User: The target is the twitching motility protein PilT, from the PVC group.

Target sequence: MTAKRFFDTNVVIYAYDDSEPTKQAVARSLLLNAAATATGVISTQVLGEFFHATVVRRSLLTVANARTALRALSRLHVATIPPSLVERAVDLHERFQLRYWDALIIATAKHEGCDEVLSEDLNHGQNYDGVRVTNPFVIVSDASHTP

Starting nanobody, numbered sequentially rather than by an antibody scheme: QVQLQESGGGLVQAGGSLRLSCAASGGTFSDYNMAWFRQAPGKAREFAAGITDDGDLTDYEDSVKGRFTISRDNAKNTMYLQMNSLKPEDTAVYYCAADEFAVLNSFRKPSNWAYWGKGTQVTVSS

Modelled complex:
């Protein structure tokens, strides 16, 4: 049995970002493992943010390619967000001084029984209400920084 | 964990046709985007054709466009490559590849494909 891990939107975006080939390889490996072992969790928030970031803001994907990606991502465990998770996110926003949308990521991960959130944007090693944040790119970033 | 087996390779005269098959086992075939890559002796592996998991989108390398047709039959867990008007420069080992997360604009890079078959030789004689 393998512990479940929640994927924050930025990690998922890297899997589709050709401009960051080293981080792309890491993100793709994590997604492939998560799919193969049924341990990956995302949410409807992650799906929506993924579409907006890749198609609307950054033009990384066409709508057609984004639909292909969303179909694949939707085969992971996808949490929906009821009003009670919004209320928990507000509590986390106040307690930890998190941006609301980050607090909702943490609240959803905890609700789904994830001990870990994979994210570049949240502080690596932080624990938010029993959910640990891991930046999977820390070692990769150090390696790519060699002079 | 999908396993891929190519078949249908062989020797053919220029101008002839071959149909390659890639049979998949050990997973849910309809979850996977599929592609054909080819590798001539001493050359890098290069993209030939790709198809999305639902069969809706396809892409072809320019040198094969109009001559090769990729297709899939999800009920039979099989992808095909119909190769017409074959040329000596089409001589290569042809590999099928599968990946759940690849999208059309990333199909052309071998590093974007998680699972590979062992290859089937296609030889086109002049």
């Amino acid at each position: 049995m393998t512990a479940k891990r929640f994927f924050d939107t930025n990690v998922v975006i890297y899997a589709y970002d050709d401009s960051e080939p080293t981080k792309q390889a890491v993100a793709r490996s994590l997604l492939l493992n998560a799919a193969a072992t049924a341990t990956g969790v995302i949410s409807t928030q992650v799906l929506g943010e993924f579409f907006h970031a890749t198609v609307v803001r950054r033009s990384l994907l066409t709508v057609a390619n984004a639909r292909t990606a969303l179909r694949a991502l939707s085969r992971l465990h996808v949490a929906t967000i009821p009003p009670s998770l919004v209320e928990r996110a507000v509590d986390l926003h106040e307690r930890f001084q998190l941006r609301y949308w980050d607090a909702l990521i943490i609240a959803t991960a905890k609700h789904e029984g994830c001990d870990e959130v994979l994210s570049e944007d949240l502080n690596h090693g932080q624990n938010y209400d029993g959910v640990r944040v891991t930046n999977p790119f820390v070692i990769v970033s150090d390696a790519s920084h060699t002079p | 964990q999908v396993q891929l087996q190519e078949s249908g390779g062989g020797l053919v005269q220029a101008g002839g046709s071959l149909r390659l098959s890639c049979a998949a086992s050990g997973g849910t075939f309809s979850d996977y985007n599929m592609a054909w890559f080819r590798q001539a002796p001493g050359k890098a592996r290069e993209f030939a054709a790709g198809i999305t998991d639902d069969g809706d989108l396809t892409d072809y390398e320019d040198s094969v466009k109009g001559r090769f047709t990729i297709s899939r039959d999800n009920a039979k867990n099989t992808m095909y490559l119909q190769m017409n008007s074959l040329k000596p420069e089409d001589t290569a080992v042809y590999y099928c590849a599968a990946d759940e997360f690849a999208v059309l604009n990333s199909f052309r890079k071998p590093s974007n494909w998680a699972y590979w078959g062992k290859g089937t030789q296609v030889t086109v004689s002049s």

All structures and outcomes here are computed from models of the binding interface, not measured.

True or false: mutating the nanobody's Asn105 to Arg changes predicted binding very little.

Reply: False; predicted binding deteriorates sharply. In the parent, Asn105 in CDR3 hydrogen-bonds to the backbone of target Leu60. The mutant cannot be placed reliably on the target, so its contacts are unknown. The longer arginine may be hard to accommodate in this loop. The starting design remains the parent.

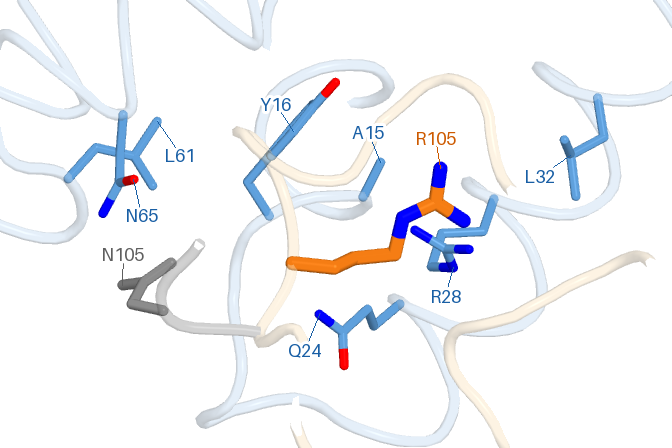
Asn105 to Arg overlaid on the parent's pose, with the old side chain gray, the new one orange, and target residues including Tyr16, Leu61 and Asn65 blue. These views use one predicted model apiece and draw its polar contacts as dashes; only those that persist from model to model count as bonds in the text.

User: What does Leu104 to Pro do to binding?

Reply: It strengthens predicted binding. Leu104 in CDR3 makes a backbone hydrogen bond to target Asn65. Proline instead rests against target Asn65 and Thr68, while the binder's neighboring Asn105 picks up a backbone hydrogen bond to Asn65. The proline ring restricts the backbone and may hold the loop in a shape that suits this helix. This mutant becomes the parent.

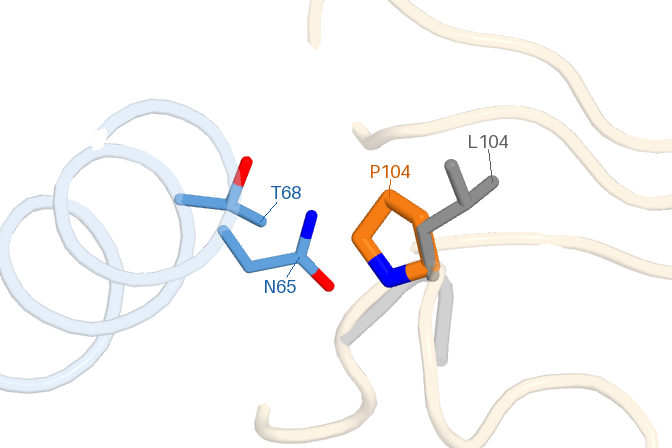
Leu104 to Pro, with target Asn65 and Thr68.

User: Is Ser30 to Thr predicted to be a gain-of-affinity mutation?

Reply: No, computed affinity is essentially unchanged. Serine and threonine at this CDR1 position both merely graze target Arg75, so the added methyl group probably has little to engage. The parent keeps Ser30.

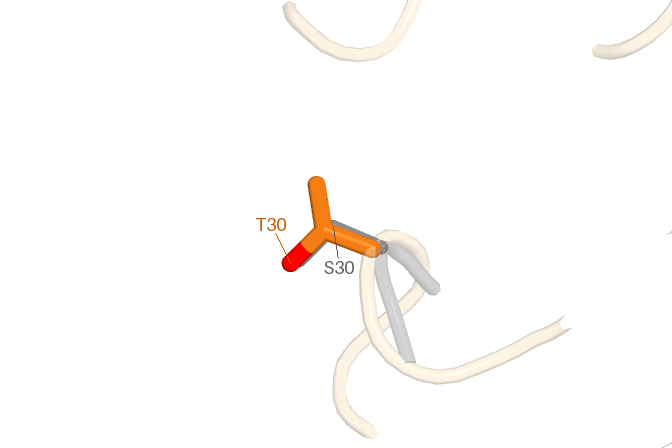
Ser30 to Thr, with no target residue near enough to show.

User: Classify Thr52 to Pro, Leu57 to Ile and Val103 to Leu together: enhancing, neutral or detrimental?

Reply: Strongly detrimental to predicted affinity. In the parent's CDR2, Thr52 lies against target Thr68 and Leu57 against target Ala64. Val103 in CDR3 nestles among target Tyr16, Asn65, Thr68 and Ala69. No dependable complex emerges for the mutant. Proline could distort CDR2, or leucine could crowd the valine's site, but these effects cannot be separated.

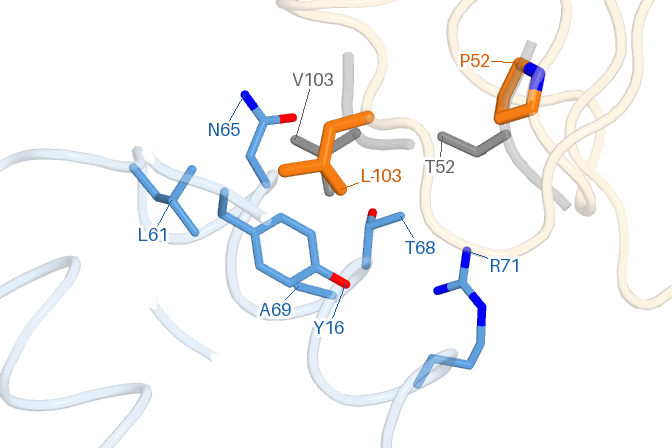
Val103 to Leu and Thr52 to Pro, with target Tyr16, Asn65, Thr68 and Ala69.

User: I need a binder at least as good as the parent. Does Thr28 to Ile with Asp53 to Trp clear that bar?

Reply: No, it is predicted to fall far short. The binder's Thr28 in CDR1 has no consistent target contact, but Asp53 in CDR2 forms salt bridges with target Arg71 and Arg75. The mutant's placement is uncertain. Replacing that charge with a bulky ring is the likelier cause, though neither mutation is tested alone.

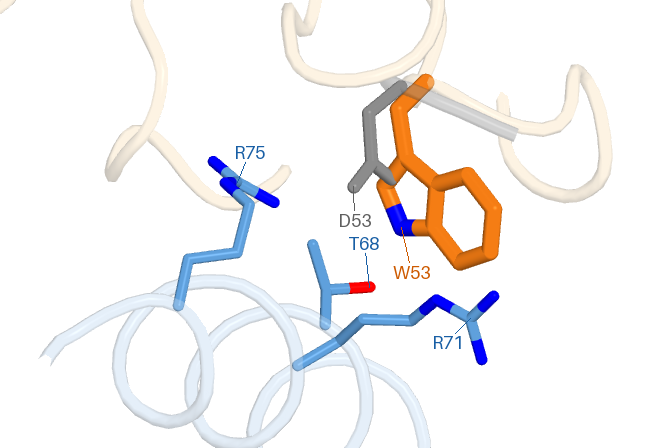
Asp53 to Trp, with target Thr68, Arg71 and Arg75.

User: Say whether Asp53 to Gly with Asp99 to Glu hurts or helps binding.

Reply: It hurts predicted binding badly. The parent pairs Asp53 with target Arg71 and Arg75, and Asp99 in CDR3 with target Arg28. Glycine removes the former charge, while glutamate keeps the latter but extends its reach. Either could upset the pairing, and the mutant yields no trustworthy bound structure to inspect.

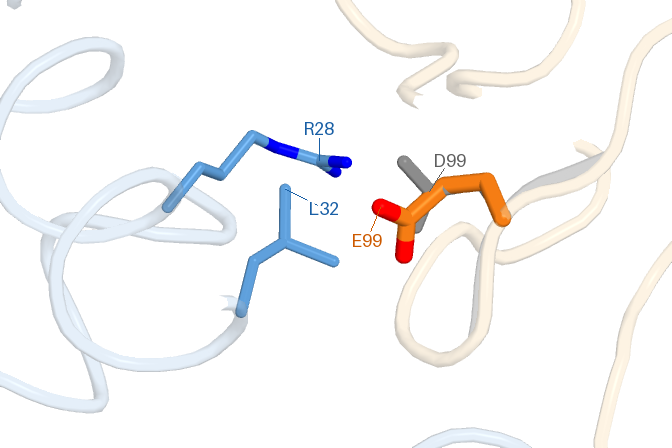
Asp99 to Glu, with target Arg28 and Leu32.

User: True or false: combining Ser30 to Gln, Asp53 to Glu and Phe101 to Ile changes predicted binding very little.

Reply: False; modelled binding deteriorates. Phe101 in CDR3 fills a hydrophobic patch of target Leu31, Leu32, Ala35, Ala72 and Leu73. Isoleucine touches target Arg28, Leu31 and Leu32 but misses the rest. Glu53 keeps the salt bridge to target Arg71 and loses the one to Arg75, while Gln30 finds no steady partner. The binder's Asp54 and Ala114 also lose packing. Poorer coverage and charge pairing may both contribute.

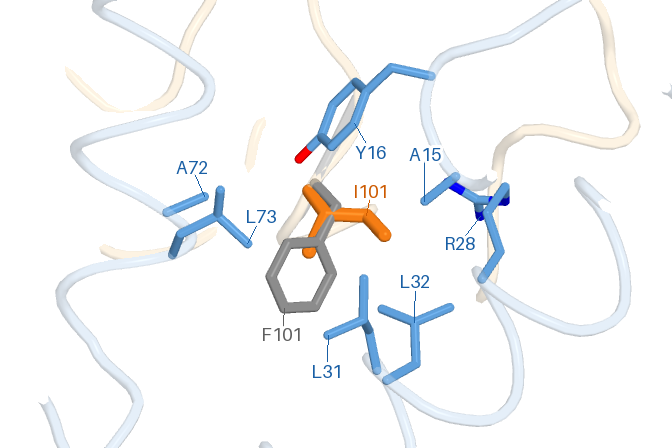
Phe101 to Ile, with target Arg28, Leu31, Leu32, Ala72 and Leu73.

User: What does Asn33 to Gln with Asn112 to Phe do to binding?

Reply: It strengthens binding in the prediction. Phe112 in CDR3 retains the asparagine's backbone hydrogen bond and packing with target Arg28, and also reaches target Gln24. Position 33 in CDR1 only brushes target Thr68 before and after. The ring's broader surface is a plausible explanation, although the mutations are not separated. Both join Pro104 in the new parent.

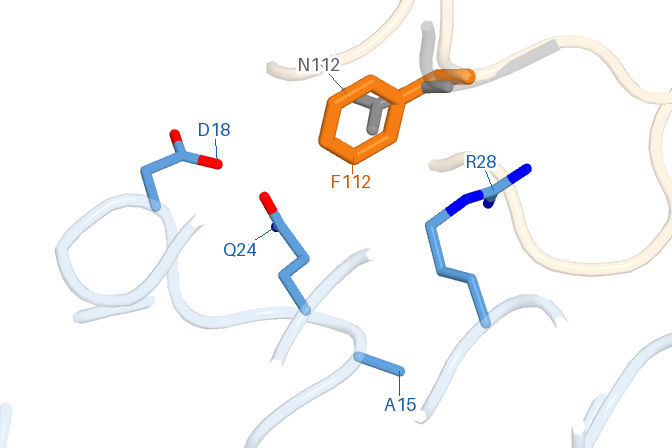
Asn112 to Phe, with target Asp18, Gln24 and Arg28.

User: Do Asp31 to Tyr, Thr52 to Val and Asn105 to Arg together give a predicted gain in affinity?

Reply: No, they reduce computed affinity. Tyr31 in CDR1 keeps the packing and backbone hydrogen bond with target Arg75 but gives up the salt bridge. Val52 settles against target Thr68, which threonine only skims in this parent. Arg105 adds hydrogen bonds to the backbone of target Tyr16 and Leu60, plus a salt bridge to target Asp18. However, the binder's Lys109 loses its own bridge to Asp18, and Asp53 and Asp54 stop packing against target Arg71. These losses may outweigh the gains.

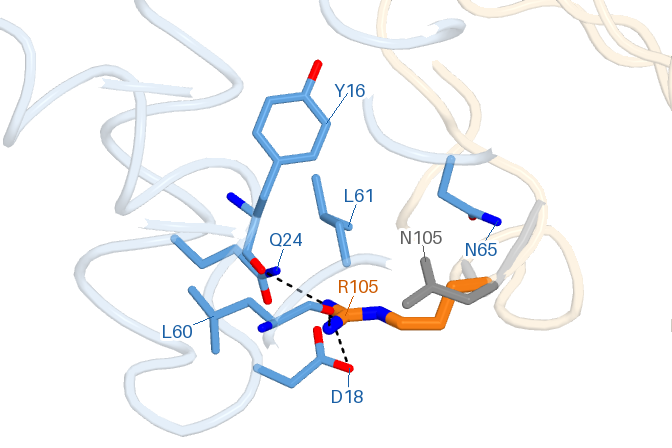
Asn105 to Arg, with target Tyr16, Asp18, Leu60 and Asn65.

User: Classify Asn105 to Arg alone in the current parent: enhancing, neutral or detrimental?

Reply: Detrimental, with a large predicted loss. Arginine preserves the backbone hydrogen bond to target Asn65 and adds a bond to the backbone of target Leu60, but loses asparagine's packing against Asn65. It makes no salt bridge with target Asp18 here. An unpaired charge could be costly, though the contacts do not fully explain so large a drop.

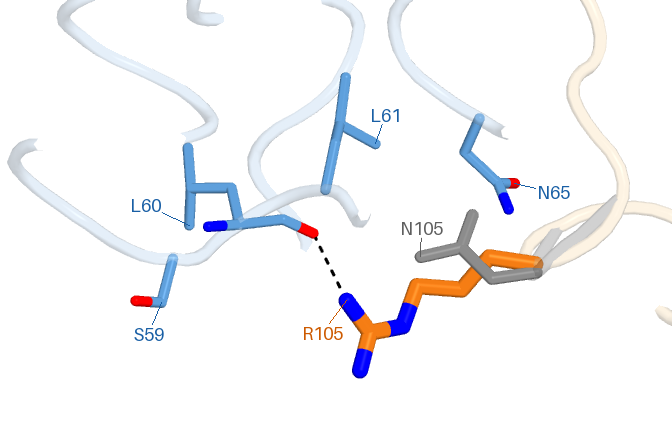
Asn105 to Arg, with target Ser59, Leu60, Leu61 and Asn65.

User: I need to at least match the parent. Does the mutant with Thr52 to Ser, Asn105 to Phe and Phe112 to Glu manage that?

Reply: No, its predicted binding is far weaker. In the parent, Asn105 sits against target Asn65 and Phe112 against target Gln24 and Arg28, while Thr52 makes only glancing contact. The mutant has no convincing docked arrangement. Added bulk at 105 or the missing ring at 112 might be responsible, but no single mutation can be blamed.

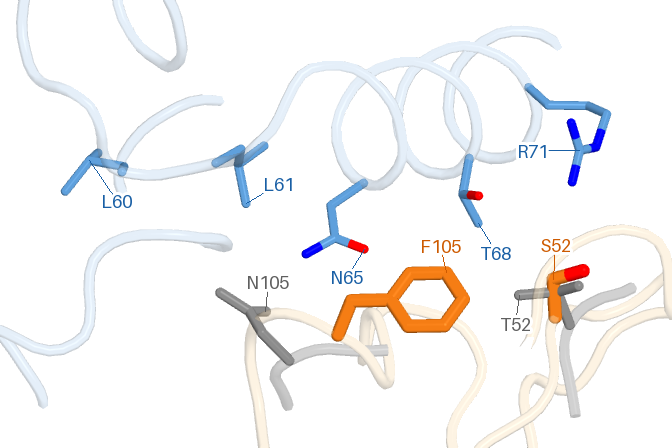
Asn105 to Phe and Thr52 to Ser, with target Leu60, Asn65, Thr68 and Arg71.

User: Say whether Asp54 to Tyr with Pro104 to Asn hurts or helps.

Reply: It hurts modelled binding. Tyr54 in CDR2 still leans on target Arg71 but cannot form aspartate's salt bridge, although the binder's Asp56 supplies one instead. Asn104 loses proline's snug fit against target Asn65 and Thr68, and the binder's Asn105 loses its hold on Asn65 too. That fits the idea that proline organizes this loop, though either mutation could contribute.

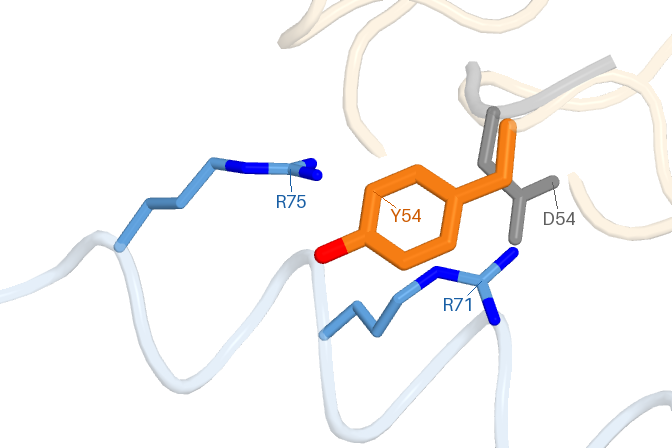
Asp54 to Tyr, with target Arg71 and Arg75.

User: True or false: Asn105 to Arg with Phe112 to Leu changes predicted binding very little.

Reply: False; predicted binding deteriorates greatly. Arg105 trades packing against target Asn65 for packing and a hydrogen bond with target Leu60, and forms a salt bridge with target Asp18. Leu112 keeps phenylalanine's partners, target Gln24 and Arg28. These contacts do not explain the loss, but reaching Asp18 is evidently no guarantee of improvement.

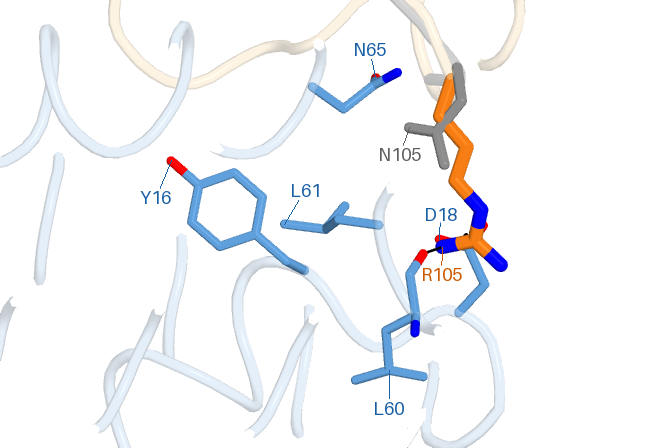
Asn105 to Arg, with target Tyr16, Asp18, Leu60 and Asn65.

User: What does Asp31 to Leu with Asp53 to Phe do to binding?

Reply: It weakens computed binding severely. Leu31 still touches target Arg75 and Phe53 touches target Arg71, but the salt bridges from both positions disappear, along with position 31's backbone hydrogen bond. The binder's Asp54 also loses its packing. Hydrophobic contact appears to be a poor substitute for charge pairing with these arginines.

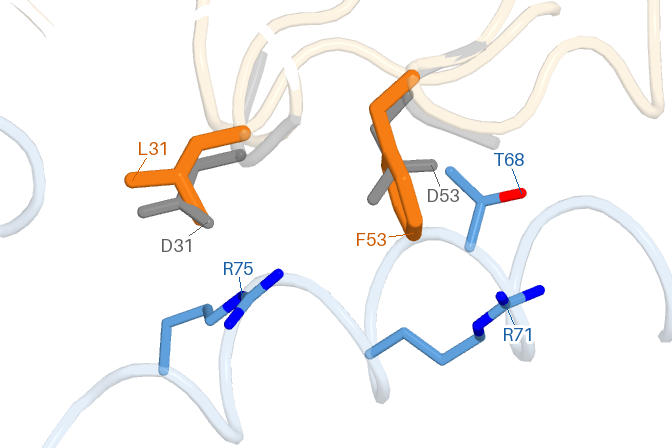
Asp53 to Phe and Asp31 to Leu, with target Thr68, Arg71 and Arg75.

User: Is Phe101 to Leu expected to be a gain-of-affinity mutation?

Reply: No, it greatly reduces predicted affinity. Leucine keeps the backbone hydrogen bond to target Tyr16 and contacts target Arg28, Leu31 and Leu32. Like isoleucine, it fails to reach target Ala35, Ala72 and Leu73, and the binder's Ala114 loses contact with Leu32. This single mutation suggests that being hydrophobic is not enough: the site seems to need the ring's size and shape to span the patch.

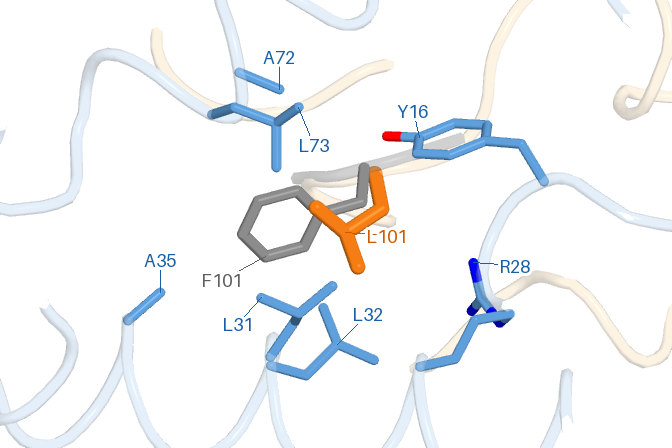
Phe101 to Leu, with target Leu31, Leu32, Ala35, Ala72 and Leu73.

User: Classify Val103 to Met with Phe112 to Glu: enhancing, neutral or detrimental?

Reply: Highly detrimental in the prediction. Met103 loses valine's contact with target Thr68. Glu112 gains a salt bridge to target Arg28 but gives up the ring's packing there and at Gln24. Nearby contacts shift too: the binder's Phe101 leaves target Tyr16 and Leu73 and engages Arg28, and Pro104 leaves target Thr68. The longer methionine, the lost ring or both may unseat CDR3.

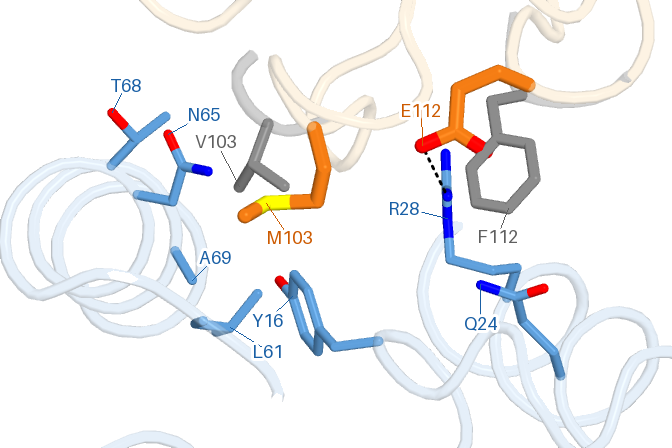
Val103 to Met and Phe112 to Glu, with target Tyr16, Gln24, Arg28 and Thr68.

User: I need a binder no worse than the parent. Does combining Asp31 to Tyr, Glu100 to Pro and Asn105 to Arg clear that bar?

Reply: Yes, and it is predicted to surpass it. Glu100 in CDR3 only grazes target Ala35 and Ala72 in the parent, whereas proline rests on target Leu32. Tyr31 keeps the packing and backbone hydrogen bond with target Arg75, without the salt bridge. Arg105 retains its backbone bond to target Asn65, hydrogen-bonds to the backbone of target Tyr16 and Leu60, and replaces the binder's Lys109 as the partner of target Asp18.

Tyr31 and Arg105 fare worse than the parent when accompanied by Val52 instead of Pro100. Proline may therefore shape CDR3 favorably, but keeping Thr52 could also matter. All three mutations are carried forward.

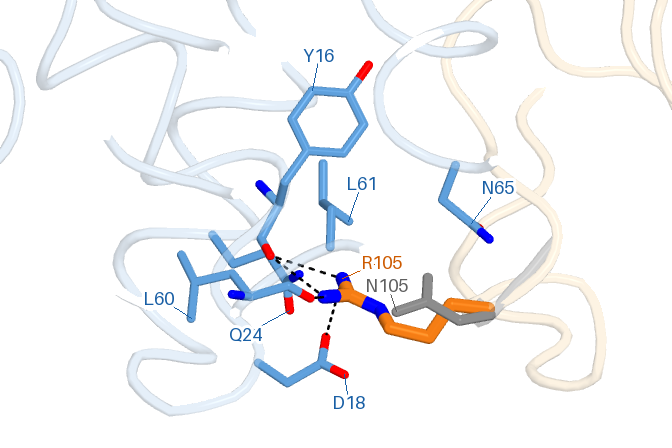
Asn105 to Arg, with target Tyr16, Asp18, Leu60 and Asn65.

User: Say whether Ser30 to Glu hurts or helps.

Reply: Neither; predicted binding holds steady. Like serine, glutamate makes only marginal contact with target Arg75, and no salt bridge forms despite the complementary charge. The position seems too peripheral to matter much, and Ser30 stays.

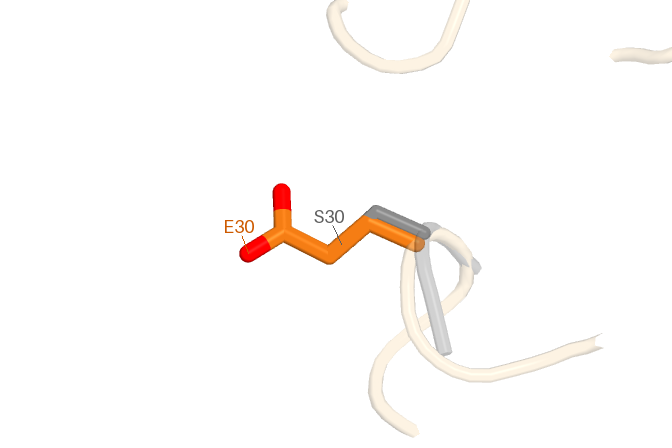
Ser30 to Glu, with no target residue near enough to show.

User: Which design comes out best overall, and what does this target want from a binder?

Reply: The best design carries Asp31 to Tyr, Asn33 to Gln, Glu100 to Pro, Leu104 to Pro, Asn105 to Arg and Asn112 to Phe. It is predicted to bind far better than the starting nanobody, with a confidently modelled interface.

Final sequence: QVQLQESGGGLVQAGGSLRLSCAASGGTFSYYQMAWFRQAPGKAREFAAGITDDGDLTDYEDSVKGRFTISRDNAKNTMYLQMNSLKPEDTAVYYCAADPFAVPRSFRKPSFWAYWGKGTQVTVSS

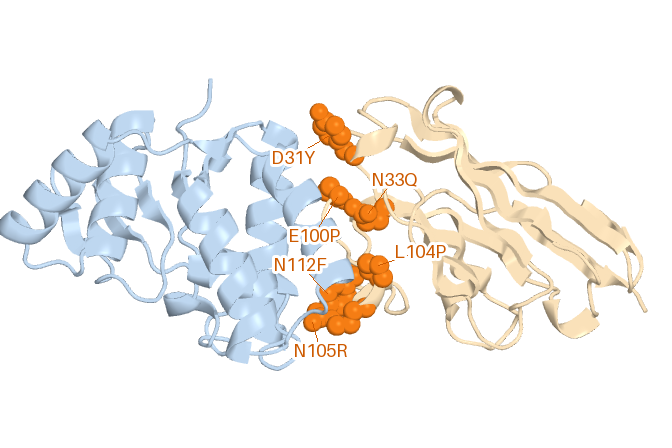
The whole final complex, with the target pale blue, the binder pale orange and the side chains that differ from the start as orange spheres.

The predictions favor a closely fitted hydrophobic core in CDR3. Aromatic Phe101 spans the target patch around Leu31, Leu32 and Leu73, compact Val103 sits between target Tyr16 and the helix bearing Thr68, and proline at 104 helps on its own. Phe112 against target Gln24 and Arg28, and Pro100 against target Leu32, extend the packing, though each is supported only as part of a combination.

Around that core, the predictions favor short acidic side chains facing the target's arginines: Asp53 with Arg71 and Arg75, Asp54 with Arg71, and Asp99 with Arg28. Binder position 31 can take tyrosine in a suitable combination, while threonine or glutamate at 30 changes little.

They argue against smaller aliphatic residues at 101, and every combination that replaces Asp53, Asp54, Val103 or Phe112 scores worse. Arginine at 105 is disfavored alone and is favored only alongside Tyr31 and Pro100, so a new hydrogen bond or salt bridge is best judged together with the loop that presents it.